Scientist: What is the target?

Colleague: It is a STAS domain-containing protein from Actinocrinis, possibly just one domain of it. The site combines hydrophobic side chains with a few charged ones, spread over helices and loops.

Scientist: Here is the target sequence: MQPSKSQGACARPVGTEVSEDCDGASVVSRLRIWNSGGNLWHLSGQADLSTEPVLRAAMRSVSAAGGGLVLDCGELSFIDVASLRAIARTACGLGTPVTVNGANETLRRAWSLLDLHAAAPNVEFST

The first template is this 66-residue minibinder: MILKVKIIEKDGNNYKAILYDVDKDKIYTLKREIRKNSIRFELYDEDGNLVLAFDEYDDGIKIIEE

Folding the sequences together gives this model.
């Protein structure tokens, strides 16, 4: 099985370089996460197994910073269950209000079906 | 909580399923994709909209094949 995958167009994406394999090889690592100031973090692209290290690194940075959190998901086109659970766990661990902006219908439905409000009651969705 | 996805019909890589504890009256399509390092599942609603995507090792989703 082939780890290793080229990633975004940037020289170095925030977090870690996605490694993995060939079947989505050309653009598997399409998740970008960055902080634009204060507690506002942005997610862009697709969050799945191939981008798990990127998400994990970002969630560790969010946790280390502490304080309230605003996640802007307006550019997030896809997110799998494992990534969504990772966000919920991080949010729950913060213990302070977390706001998710720009979540698309798929994300909102997944959050509801997985009952993630019970896991992270401090998360609110806004438009 | 654990989301239970009950398989009611298998046809190749596309299974018909219901969400046992959530919406037992709606039939979903569970698409199985073999990836390099795992099997991925995608769950689609009756209108063809993607609802969930997860891998075979997700410990919060249980696939029931009876």
């Amino acid at each position: 099985m082939q780890p290793s995958k080229s990633q975004g167009a940037c020289a170095r994406p925030v977090g870690t370089e996605v490694s993995e394999d060939c079947d989505g090889a050309s653009v598997v690592s399409r998740l970008r996460i960055w902080n634009s100031g204060g507690n506002l973090w942005h997610l862009s692209g697709q969050a799945d197994l191939s981008t798990e290290p990127v998400l994990r690194a970002a969630m560790r940075s969010v946790s280390a910073a502490g304080g309230g959190l605003v996640l802007d998901c307006g550019e997030l086109s896809f997110i799998d269950v494992a990534s969504l659970r990772a966000i919920a766990r991080t949010a729950c661990g913060l213990g302070t209000p977390v706001t998710v902006n720009g979540a698309n219908e798929t994300l909102r439905r997944a959050w509801s079906l997985l009952d993630l409000h019970a896991a992270a009651p401090n998360v609110e969705f806004s438009t | 909580m654990i989301l239970k996805v009950k398989i009611i019909e298998k046809d190749g890589n596309n299974y018909k399923a219901i969400l046992y504890d959530v919406d037992k009256d709606k039939i979903y399509t569970l698409k199985r994709e073999i990836r390099k390092n795992s099997i991925r599942f995608e769950l689609y609603d009756e209108d063809g909209n993607l609802v969930l995507a997860f891998d075979e090792y997700d410990d919060g989703i249980k696939i029931i094949e009876e």

How do they meet?

Colleague: The binder's fifth strand lies against the site, with its A53 making a backbone-to-backbone hydrogen bond to target V81. Binder residues 50 to 54 cover target F78, D80, V81, A110, L113 and L114, while binder D45 and D58 form salt bridges with target R109 and R85, respectively. All structures and outcomes here are computational predictions, judged at the interface rather than measured.

Scientist: What does D58->M do?

Colleague: It replaces the binder's loop aspartate that pairs with target R85. Predicted affinity decreases sharply. The candidate has no reliable placement on the target, plausibly because a neutral methionine cannot supply the salt bridge.

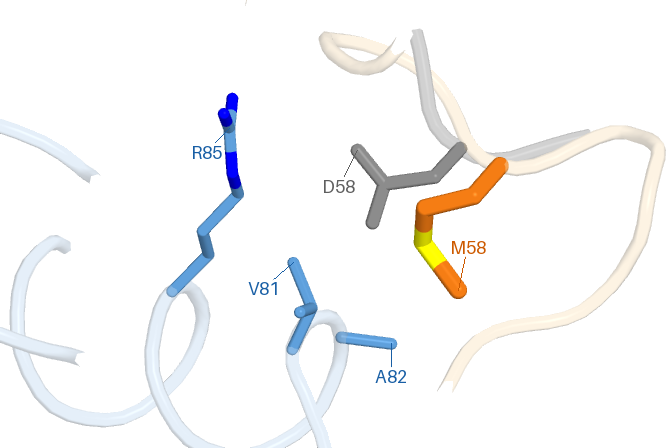
D58->M is shown with the old side chain in gray, the new one in orange, and target V81, A82 and R85 in blue. These views use one predicted model apiece and draw its polar contacts as dashes; the text counts only contacts that most of the models share.

Scientist: And D58->L?

Colleague: The same partner of target R85 becomes a branched hydrophobic residue. This candidate scores below the template. Leucine rests against target V81 and A82. Elsewhere, binder V22 reaches target L113, and binder D23 pairs with target R109, though binder K26 brings a like charge near that arginine. These contacts apparently fail to repay the lost salt bridge.

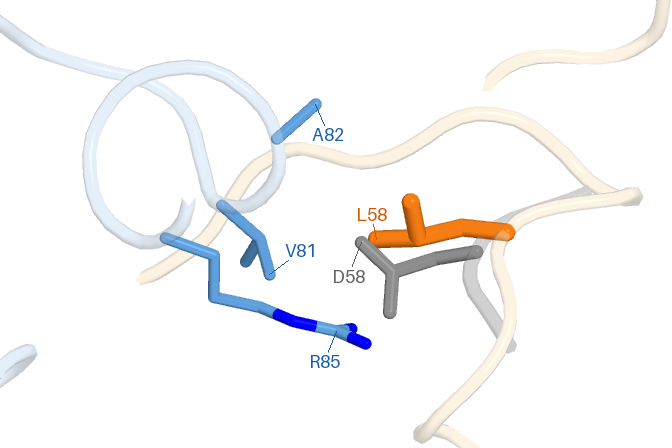
D58->L is shown with target V81, A82 and R85.

Scientist: What about L52->M?

Colleague: Binder L52, on the fifth strand, nestles among target V81, A110 and L114. The substitution is computed to be strongly unfavorable, and no dependable pose emerges. Methionine is also hydrophobic, so this spot probably needs leucine's branched, less flexible shape.

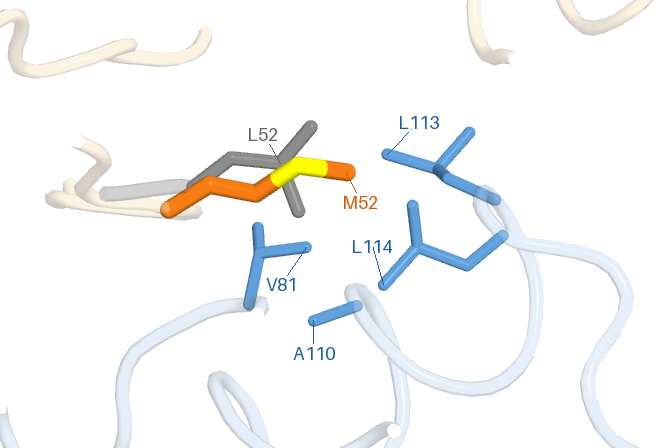
L52->M is shown with target V81, A110, L113 and L114.

Scientist: How does F54->R fare?

Colleague: Binder F54, on the same strand, lies against target V81. The candidate is a much poorer predicted binder, and its placement is uncertain. A charged arginine likely makes a poor cover for a nonpolar valine.

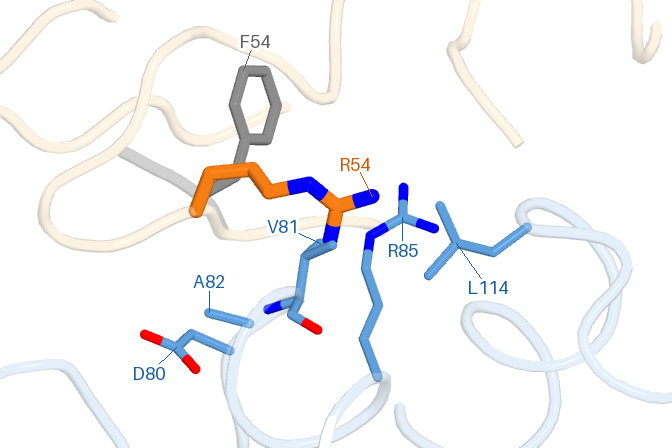
F54->R, with the candidate laid onto the template's pose, is shown with target D80, V81, A82, R85 and L114.

Scientist: What happens with V51->L?

Colleague: Binder V51, also on the fifth strand, contacts target L113. Predicted affinity increases greatly. Leucine keeps that contact and also reaches target R109, although the backbone hydrogen bond from binder G60 to target R85 disappears. The extra carbon probably lets it span L113 and the nonpolar stem of the arginine. This candidate becomes the template.

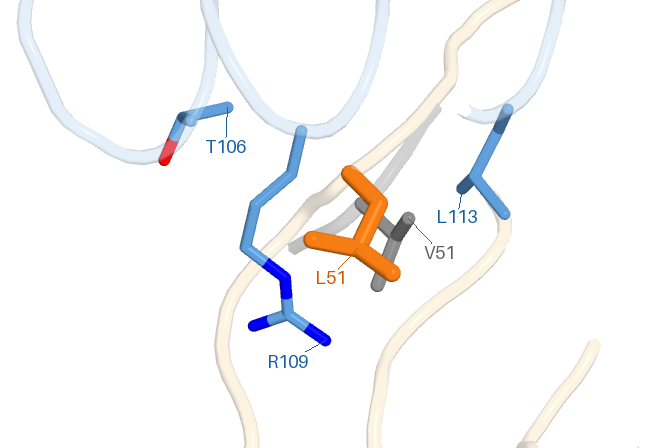
V51->L is shown with target T106, R109 and L113.

Scientist: What does I18->R do on that template?

Colleague: Binder I18 sits on the second strand, with no lasting target contact. Predicted affinity decreases. Arginine makes no lasting contact either, and binder M1 settles against target D115. The contacts do not explain the decline.

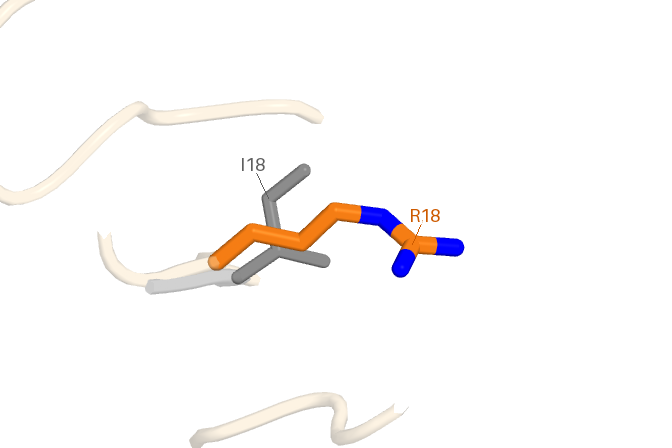
I18->R is shown, with no target residue near enough to draw.

Scientist: And F54->I?

Colleague: The binder's ring against target V81 gives way to a smaller, branched side chain. The candidate scores far below the template and lacks a trustworthy pose. Isoleucine is hydrophobic and suits strands, so those properties alone seem insufficient here.

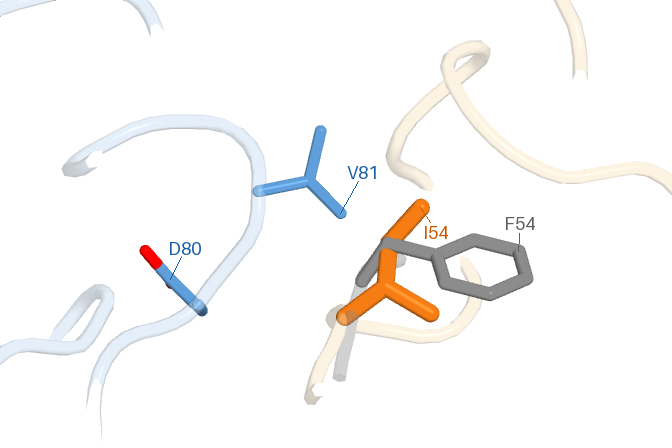
F54->I is shown with target D80 and V81.

Scientist: What about F54->L?

Colleague: This replaces the same contact with target V81, using a side chain that branches farther from the backbone than isoleucine. Predicted affinity decreases steeply, and the binder's position is unresolved. Leucine may lack the reach or flat face of the ring.

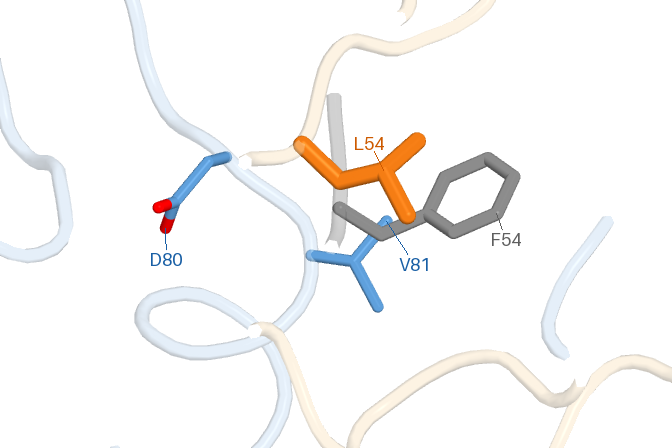
F54->L is shown with target D80 and V81.

Scientist: How does L3->E fare?

Colleague: Binder L3, on the first strand, only grazes target L113. The substitution is computed to be highly unfavorable. Glutamate holds no steady contact, and while binder I2 now meets target L113, binder I61 loses the contact it has with target L114 in the template. A charge may disturb the packing beside this hydrophobic patch.

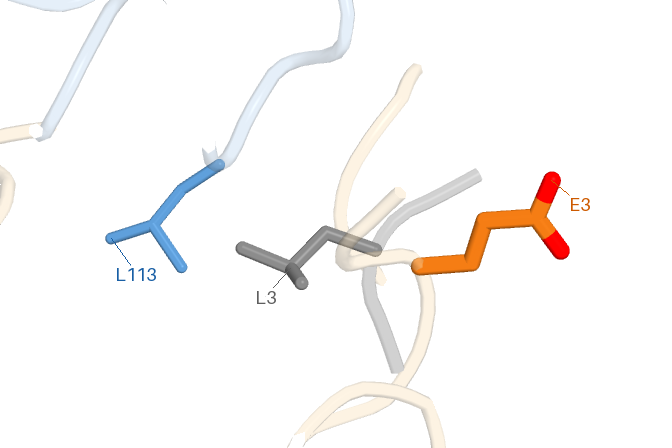
L3->E is shown with target L113.

Scientist: What happens with F54->M?

Colleague: A flexible, sulfur-containing chain replaces the binder's ring on target V81. This is a far poorer predicted binder, with no convincing docked arrangement. Methionine offers length, but presumably cannot mimic a broad, rigid surface.

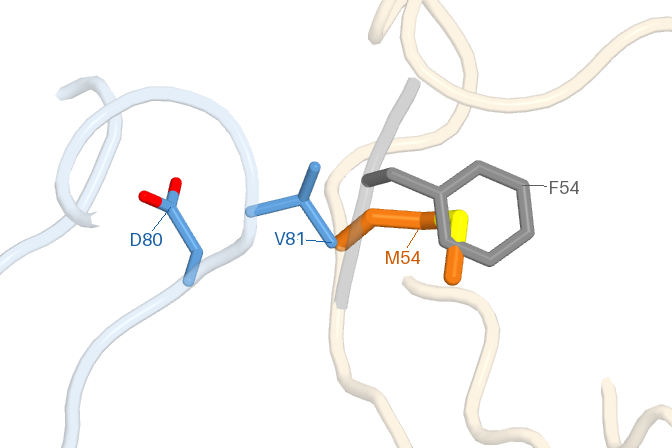
F54->M is shown with target D80 and V81.

Scientist: And L3->I?

Colleague: The binder leucine that brushes target L113 becomes its isomer. The candidate scores well below the template, a large drop. Isoleucine presses against target L113 and L114, but binder I61 loses L114. Both substitutions at position 3 share that loss, suggesting that leucine helps keep I61 seated. More contact at one position can come at a cost to another.

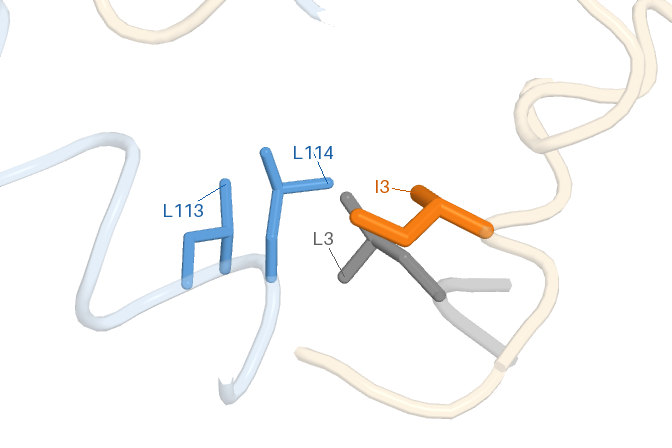
L3->I is shown with target L113 and L114.

Scientist: What does K36->E do?

Colleague: It reverses the charge of a binder loop residue that has no persistent target contact. Predicted affinity decreases. Glutamate likewise finds no steady partner, and binder G60 regains its backbone hydrogen bond to target R85. Nothing in these contacts accounts for the result.

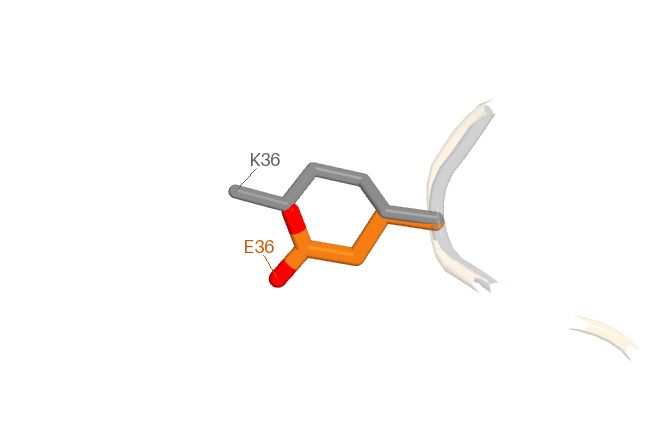
K36->E is shown with the template laid onto the candidate's pose and no target residue close enough to draw.

Scientist: What about D58->W?

Colleague: The binder aspartate paired with target R85 becomes a bulky aromatic residue. This is computed to be very unfavorable. Tryptophan finds no stable contact, and the pose shifts. Binder D45 loses its salt bridge to target R109, binder L51 leaves that arginine, and binder I61 leaves target V81. Binder R40 now pairs with target D48, but it and binder R35 approach the like-charged target R30. Losing the charge pair while adding bulk probably unseats the interface.

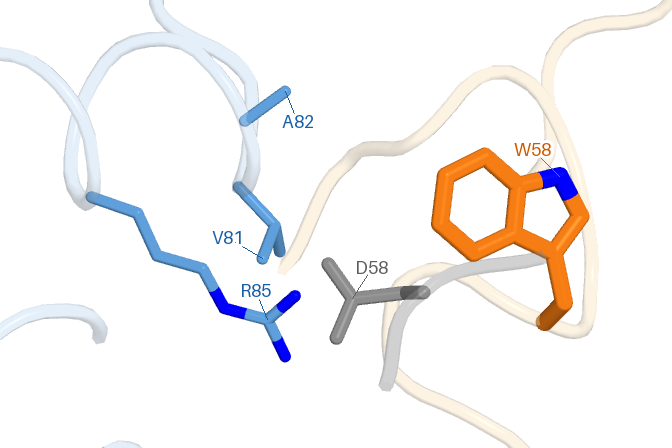
D58->W is shown with target V81, A82 and R85.

Scientist: How does F54->Y fare?

Colleague: It adds a hydroxyl to the binder ring that contacts target V81. Predicted affinity decreases heavily, and no pose can be assigned with confidence. An aromatic ring alone seems insufficient, perhaps because the hydroxyl lacks room or a hydrogen-bond partner.

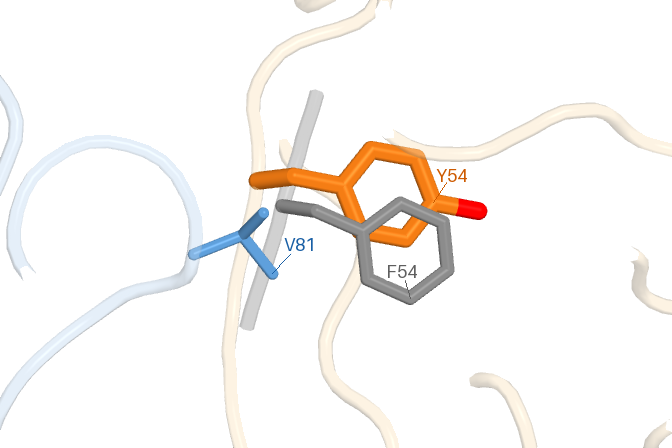
F54->Y is shown with target V81.

Scientist: And L50->A?

Colleague: This trims a binder loop leucine that leans on target F78. The candidate scores about level with the template. Alanine only skims target F78 and T106, while binder M1 rests on target D115 and binder R40 forms a salt bridge with target D80. Those gains may offset the reduced packing. The template keeps L50.

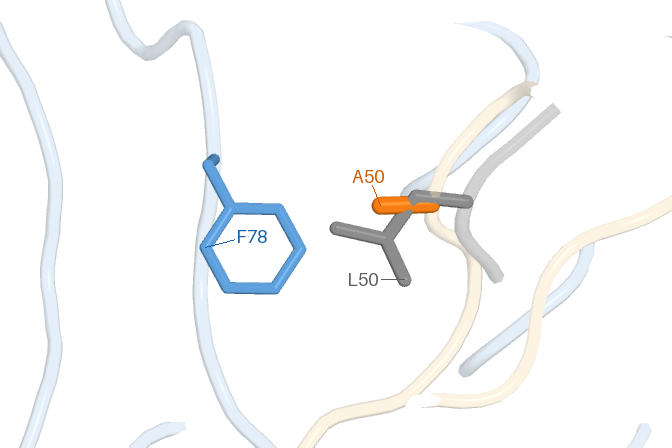
L50->A is shown with target F78.

Scientist: What happens with M1->S?

Colleague: In the template, the binder's N-terminal methionine makes only glancing contact with target D115. The candidate is a better predicted binder. Serine hydrogen-bonds to D115, and binder R40 gains a salt bridge with target D80. A small hydrogen-bond donor likely suits the carboxylate better than a greasy chain, though the new salt bridge may also contribute. This substitution is carried forward.

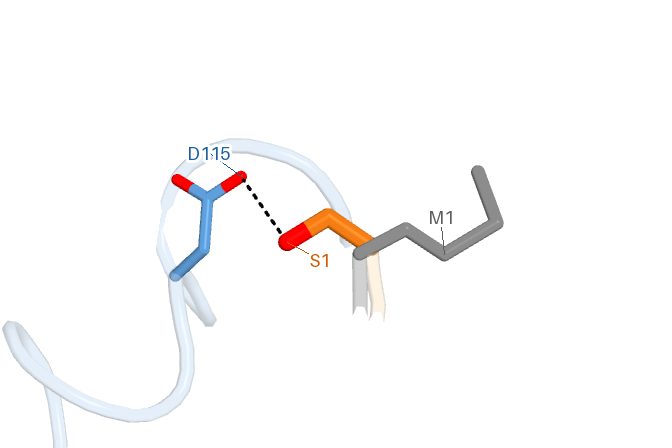
M1->S is shown with target D115.

Scientist: Which design is best overall?

Colleague: The one carrying M1->S + V51->L, which scores far above the starting design and has a confidently predicted interface. Its sequence is: SILKVKIIEKDGNNYKAILYDVDKDKIYTLKREIRKNSIRFELYDEDGNLLLAFDEYDDGIKIIEE

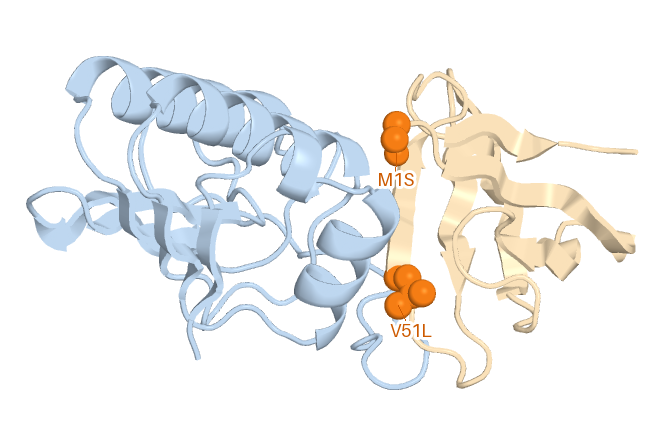
The final complex is shown with the target in pale blue, the binder in pale orange, and the side chains from M1->S + V51->L as orange spheres.

Scientist: So what does this target want from a binder?

Colleague: The predictions favor a strand that hydrogen-bonds to the backbone of target V81 through binder A53, flanked by closely fitted hydrophobic side chains. On the binder, that means leucine at 51 to span target R109 and L113, leucine at 52 among target V81, A110 and L114, and phenylalanine at 54 against V81. Binder I61 adds to that packing, apparently supported by binder L3, while position 50 tolerates alanine.

Around this core, they favor polar partners: binder D58 for target R85, and binder S1 for target D115. Binder D45 and R40 also pair with target R109 and D80, though neither is tested by substitution.

They disfavor hydrophobic replacements for binder D58, and even conservative swaps at binder L3, L52 or F54. Positions without steady target contact also call for care, since both I18->R and K36->E lower predicted affinity.